# Designing a minibinder against small ribosomal subunit protein uS7

The target is small ribosomal subunit protein uS7.

Target sequence: MRKGSPKKRTLLPDPKYKDTLVTRFVNNLMKGGKKNLAYDIFYSAVDIVGDKTGESGLEVWKKALSNVFPSVEVKRRRVGGATLQVPIEVRPERRISLGIKWMLEQARLRGEKTMQERLAYEIIAASQGEGKSVKKKADMHKMAESNRAFSHFKI

Starting binder sequence: GDEDDEEMDARIERLAELFKEAYEAGEGEEVAEKIFAQLDTVIEVMAFGNEIYELVLDSGSENPSEMIDAIIELMKERKEEIVEEAQ

All structures here are computed, and each change in binding is likewise a prediction, not a measurement.

## 1. Gln38Lys

The first candidate carries one edit to the starting design, Gln38Lys in the binder's second helix. It comes out level with the current lead in the prediction, so the starting design stays in place. Gln38 has no lasting contact with the target, and neither does Lys38. The edit swaps a neutral side chain for a positive one, but with no target residue nearby, the new charge probably has nothing to act on.

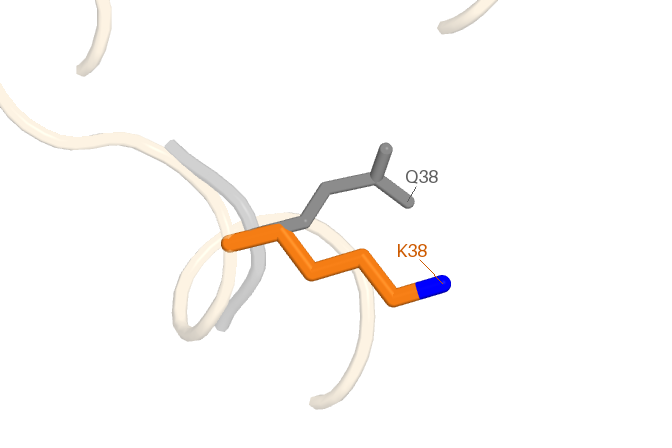
Close-up of binder edit Gln38Lys, old side chain in gray and new one in orange, with no target residue (blue) close enough to be drawn. Each close-up shows one of several predicted models, with close polar atoms joined by dashes; only those that persist from model to model count as bonds in the text.

## 2. Ala47Thr + Ile68Ala

This candidate joins Ala47Thr, in the binder's third helix, to Ile68Ala, in its fourth. It falls far behind in the prediction, and the lead is unchanged. In the lead, Ala47 makes only slight contact with target Ala82, Thr83 and Leu84, while Ile68 rests against target Asp139. The model finds no reliable placement for the edited binder, so its new contacts can't be read. Ile68Ala removes side-chain bulk, which may cost packing, but the pair doesn't show which edit does the harm.

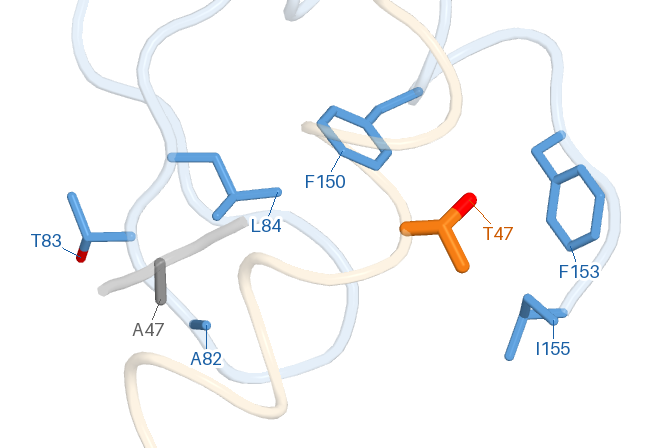
Close-up of Ala47Thr, laid onto the earlier design's pose, with target residues Ala82, Thr83, Leu84, Phe150, Phe153 and Ile155.

## 3. Gly60Asn

Here the single edit is Gly60Asn, in the loop between the binder's third and fourth helices. The result is a large predicted loss, and the candidate is dropped. Gly60 has no lasting contact with the target in the lead, and the edited binder has no trustworthy pose. The contacts therefore don't explain the size of the drop.

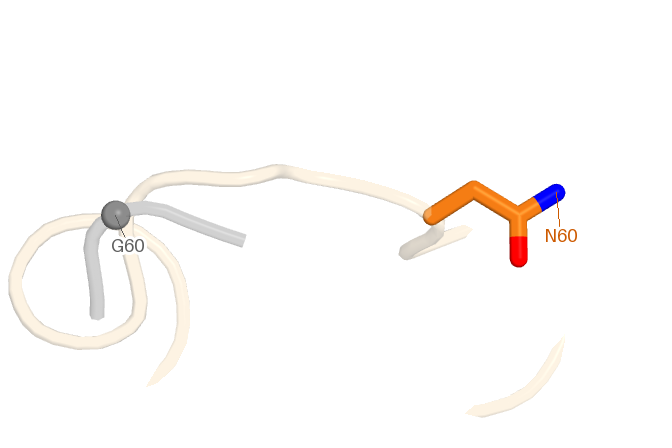
Close-up of Gly60Asn, laid onto the earlier design's pose, with no target residue close enough to be drawn.

## 4. Asp5Gln + Ala47Leu

Asp5Gln, in the binder's first helix, is combined with Ala47Leu in the third. The candidate lands far behind the current lead in the prediction and isn't kept. Asp5 forms a salt bridge with target Arg78 and lies against target Gly81. Gln is neutral and can't form that salt bridge, which may be part of the problem. Leu47 is also much larger than the alanine it replaces, and with no dependable pose for the pair, the two effects can't be separated.

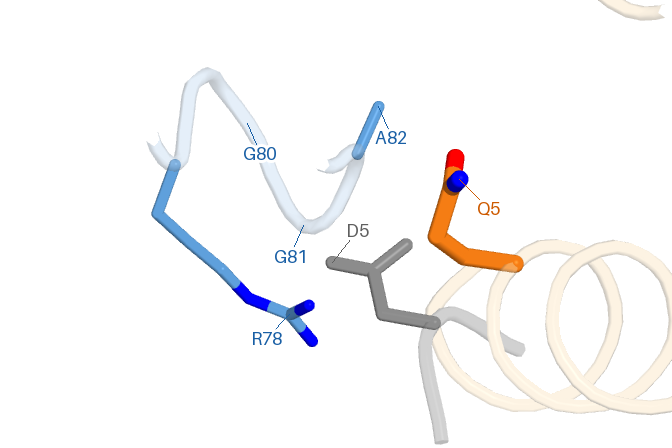
Close-up of Asp5Gln with target residues Arg78, Gly80, Gly81 and Ala82.

## 5. Asp5Asn + Ile68Tyr

This pair changes Asp5 to Asn and Ile68 to Tyr, on the first and fourth helices. Again there is a large predicted loss, and the lead stands. Asn is close to Asp in size but has no charge to pair with target Arg78. At position 68, a bulky aromatic ring replaces the aliphatic side chain that sits against target Asp139. Losing the charge is a plausible cause, though the model gives no clear pose and the blame can't be divided.

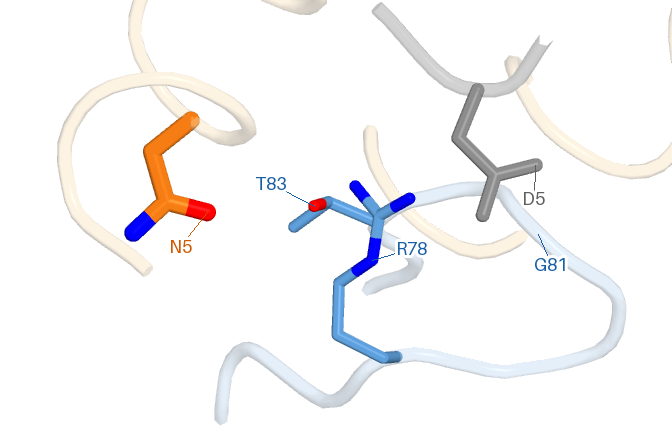
Close-up of Asp5Asn, laid onto the earlier design's pose, with target residues Arg78, Gly81 and Thr83.

## 6. Asn50Phe

The only edit is Asn50Phe, in the middle of the binder's third helix. It comes out behind in the prediction, so Asn50 remains. In the lead, the Asn50 side chain hydrogen-bonds to the backbone of target Gln85 and to target Asn147, and it also touches Gln85 and Met143. Phe has no polar group in its side chain to replace those hydrogen bonds, which probably explains the loss. Its own contacts are too uncertain to describe.

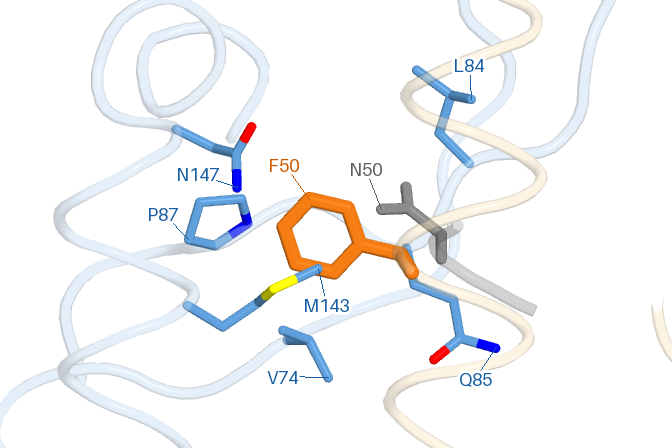
Close-up of Asn50Phe with target residues Val74, Leu84, Gln85, Pro87, Met143 and Asn147.

## 7. Asp5Glu + Glu54Arg

Asp5Glu on the first helix is paired with Glu54Arg on the third. The prediction puts this candidate behind the current lead, which carries on unaltered. Asp5Glu keeps the negative charge that faces target Arg78 on a longer side chain. Glu54Arg reverses a charge: Glu54 forms a salt bridge with target Arg76 and a hydrogen bond with target Gln85, whereas an arginine there would bring like charges together. That repulsion is a likely cause, but the edits weren't separated and no firm pose emerges.

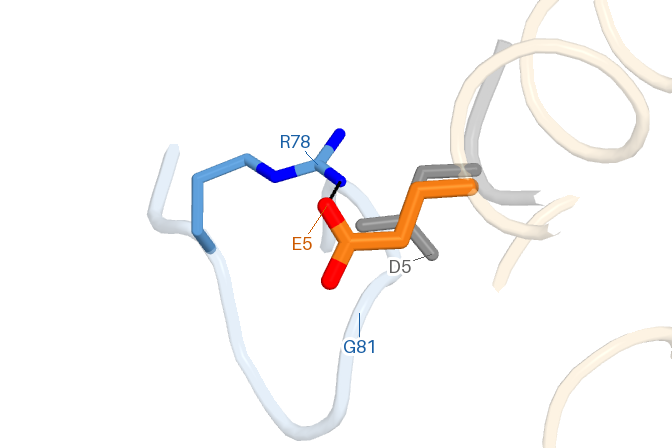
Close-up of Asp5Glu with target residues Arg78 and Gly81.

## 8. Glu54Phe

Glu54Phe is tried alone. It takes a large predicted loss and isn't adopted. Glu54 pairs with target Arg76 and hydrogen-bonds to target Gln85, and the side chain of Phe can do neither. Losing those polar contacts is the simplest reading, although the model offers no pose for Phe54 that can be relied on.

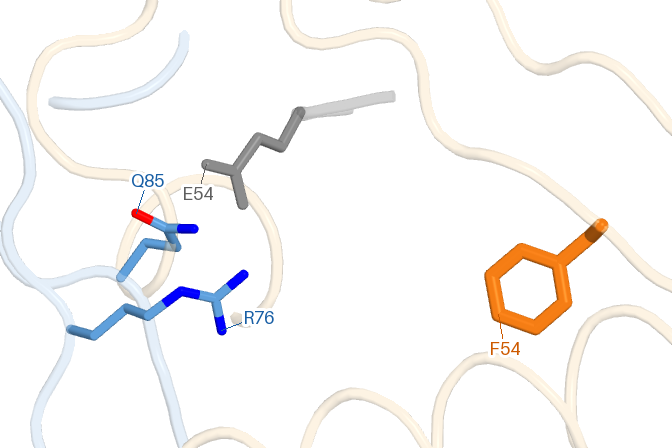
Close-up of Glu54Phe, laid onto the earlier design's pose, with target residues Arg76 and Gln85.

## 9. Asp5Val

With Asp5Val, position 5 is edited on its own. The candidate is far behind in the prediction, and Asp5 stays. This variant isolates the position: an uncharged, apolar side chain replaces the one that forms a salt bridge with target Arg78 and touches Gly81. The lost charge pairing probably accounts for much of the drop, though the new pose is unclear.

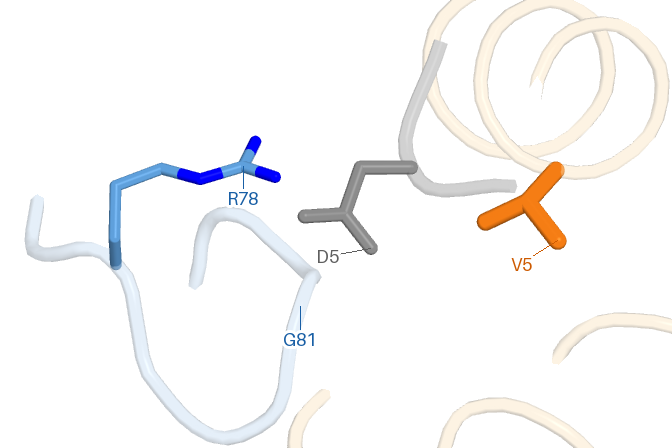
Close-up of Asp5Val, laid onto the earlier design's pose, with target residues Arg78 and Gly81.

## 10. Met75Ser

Met75Ser edits the fourth helix. It brings a large predicted loss, and the lead keeps its methionine. Met75 packs against the aromatic ring of target Phe150. Ser is smaller and polar, so it likely gives up most of that hydrophobic contact. The model doesn't place the edited binder with any confidence.

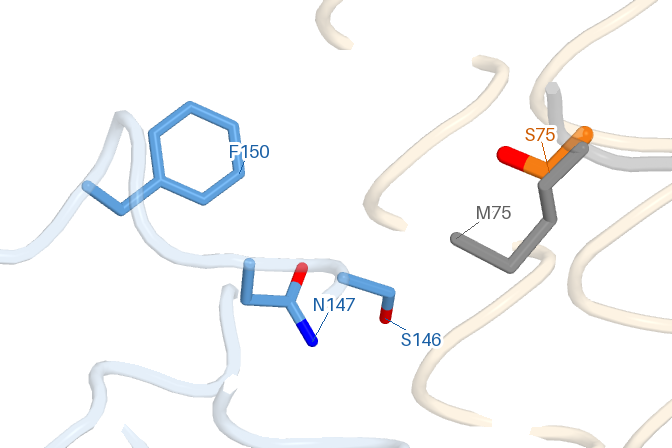
Close-up of Met75Ser with target residues Ser146, Asn147 and Phe150.

## 11. Lys79Leu

One helical turn further along, the edit is Lys79Leu. This candidate comes out far ahead in the prediction and becomes the current lead. Lys79 already lies along target Phe150; Leu79 touches both Phe150 and Phe153. Binder Val42 also gains contact with target Lys154, and binder Lys76 with Phe150. An apolar side chain probably suits this aromatic pair better than a charged one.

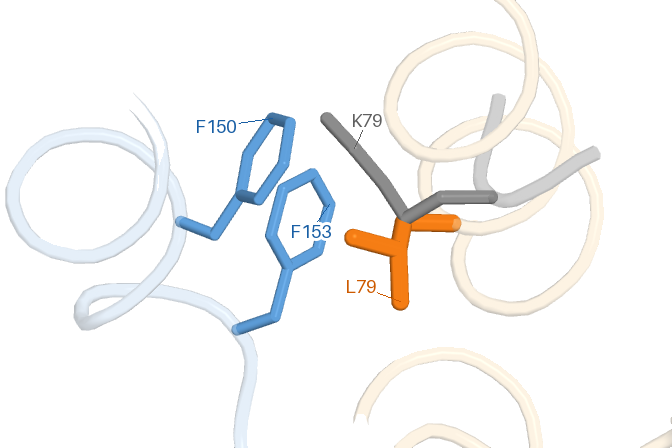
Close-up of Lys79Leu with target residues Phe150 and Phe153.

## 12. Glu51Leu

Working from the Leu79 lead, this candidate makes the edit Glu51Leu on the third helix. The prediction shows essentially no change, and Glu51 is retained. Glu51 forms a salt bridge with target Arg76, while Leu51 has no lasting contact. The loss may be tolerated because Glu54 can also pair with Arg76.

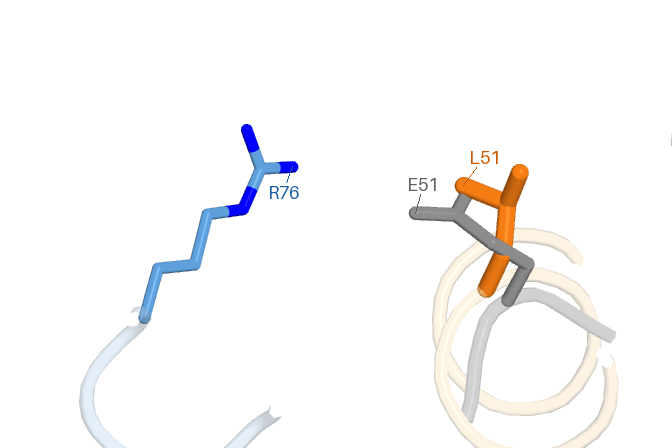
Close-up of Glu51Leu with target residue Arg76.

## 13. Tyr53Met + Glu62Asp

Tyr53Met, on the third helix, is combined with Glu62Asp in the loop that follows. The pair comes out ahead in the prediction and is carried forward as the new lead. Tyr53 packs against target Met143, and Met53 does the same. Glu62 has no steady partner in the previous lead, whereas Asp62 forms a salt bridge with target Lys132. That new charge pairing may help, but neither edit is tested alone.

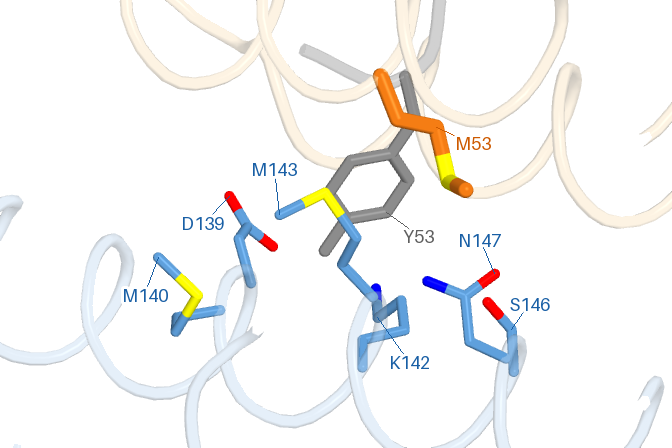
Close-up of Tyr53Met with target residues Asp139, Met140, Lys142, Met143, Ser146 and Asn147.

## 14. Ile43Thr + Asn50Val

Both edits here, Ile43Thr and Asn50Val, are on the third helix. The candidate drops far behind the current lead in the prediction and is set aside. Ile43 packs against target Gly80, Ala82 and Ile155, and Thr is a smaller, more polar substitute. Val50, like Phe50 before it, can't make the side-chain hydrogen bonds of Asn50 to target Gln85 and Asn147. Either change could hurt, and without a reliable pose their shares stay unknown.

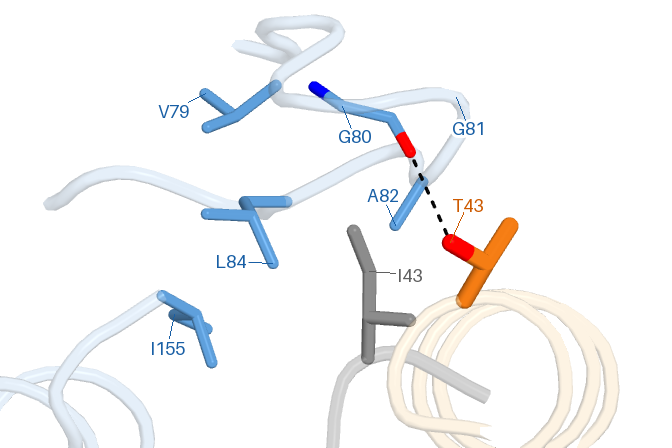
Close-up of Ile43Thr with target residues Val79, Gly80, Gly81, Ala82, Leu84 and Ile155.

## 15. Leu57Phe + Gly60Asn

Leu57Phe, near the end of the third helix, is joined by Gly60Asn, the loop edit seen earlier by itself. Together they give a predicted gain, and the candidate takes over as lead. Leu57 packs on target Lys136, Asp139 and Met140; Phe57 keeps these and adds Trp102 and Met143. Asn60 now packs on target Leu109, which Gly60 only grazes, and Ile68 reaches Met143.

There are costs: Glu54 loses its hydrogen bond to Gln85, and the salt bridges from Asp58 to Lys136 and Asp62 to Lys132 disappear. The larger aromatic surface of Phe57 may outweigh them, but the pair doesn't prove it.

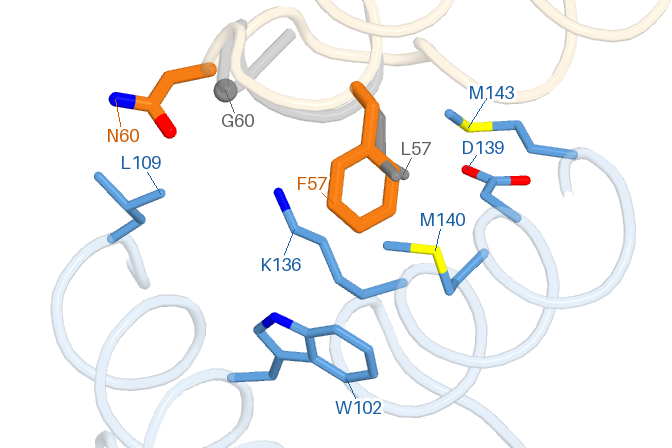
Close-up of Leu57Phe and Gly60Asn with target residues Trp102, Leu109, Lys136, Asp139, Met140 and Met143.

## 16. Val42Ala

Val42Ala trims a side chain at the start of the third helix. It ranks about even with the current lead in the prediction, so Val42 stays. Val42 packs on target Phe153, Lys154 and Ile155; Ala42 keeps only a marginal contact with Phe153, and Met46 loses its contact with target Leu84. The contacts alone don't explain why so little changes.

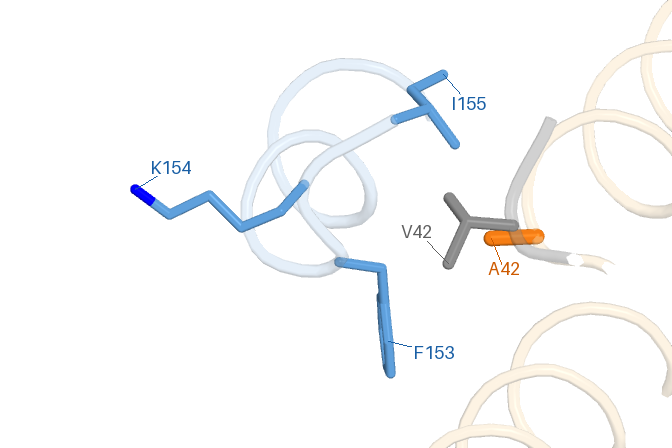
Close-up of Val42Ala with target residues Phe153, Lys154 and Ile155.

## The overall best

The best design is the lead from candidate 15, which carries Lys79Leu, Tyr53Met + Glu62Asp and Leu57Phe + Gly60Asn. It is predicted to be far ahead of the starting design.

Best binder sequence: GDEDDEEMDARIERLAELFKEAYEAGEGEEVAEKIFAQLDTVIEVMAFGNEIMELVFDSNSDNPSEMIDAIIELMKERLEEIVEEAQ

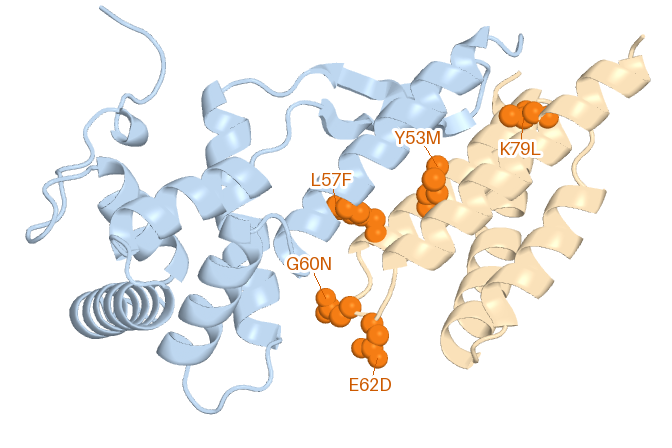
The whole final complex, with the target in pale blue, the binder in pale orange, and the side chains that differ from the start as orange spheres.

## What this target wants from a binder

The predictions favor an apolar patch on the fourth helix facing target Phe150 and Phe153. Leu79 and Met75 carry it, each supported by a single-edit test: leucine beats lysine at 79, and serine fails at 75. Phe57 appears to extend the apolar surface towards Trp102 and Met143, though its gain arrives together with Asn60. Asn60 itself does badly in the starting design, so it shouldn't be taken as a safe edit elsewhere.

Polar positions need matching partners. Asn50 should keep a side chain that can hydrogen-bond to Gln85 and Asn147: Phe loses alone, and Val loses alongside another edit. Glu54 is best left negative opposite Arg76. Asp5 also looks worth keeping, since Val alone costs a great deal and every other replacement loses in company. Its salt bridge to Arg78 is absent from the final model, however, where Asp9 holds that partner, so the reason is less certain than the result.

Some positions are forgiving: Gln38Lys, Glu51Leu and Val42Ala change little. Ala47, Ile43 and Ile68 appear only in losing pairs, so caution is sensible but no individual verdict is possible. Above all, the predictions advise against putting apolar side chains where the target offers hydrogen bonds or charge, and against polar or shortened ones facing its phenylalanines.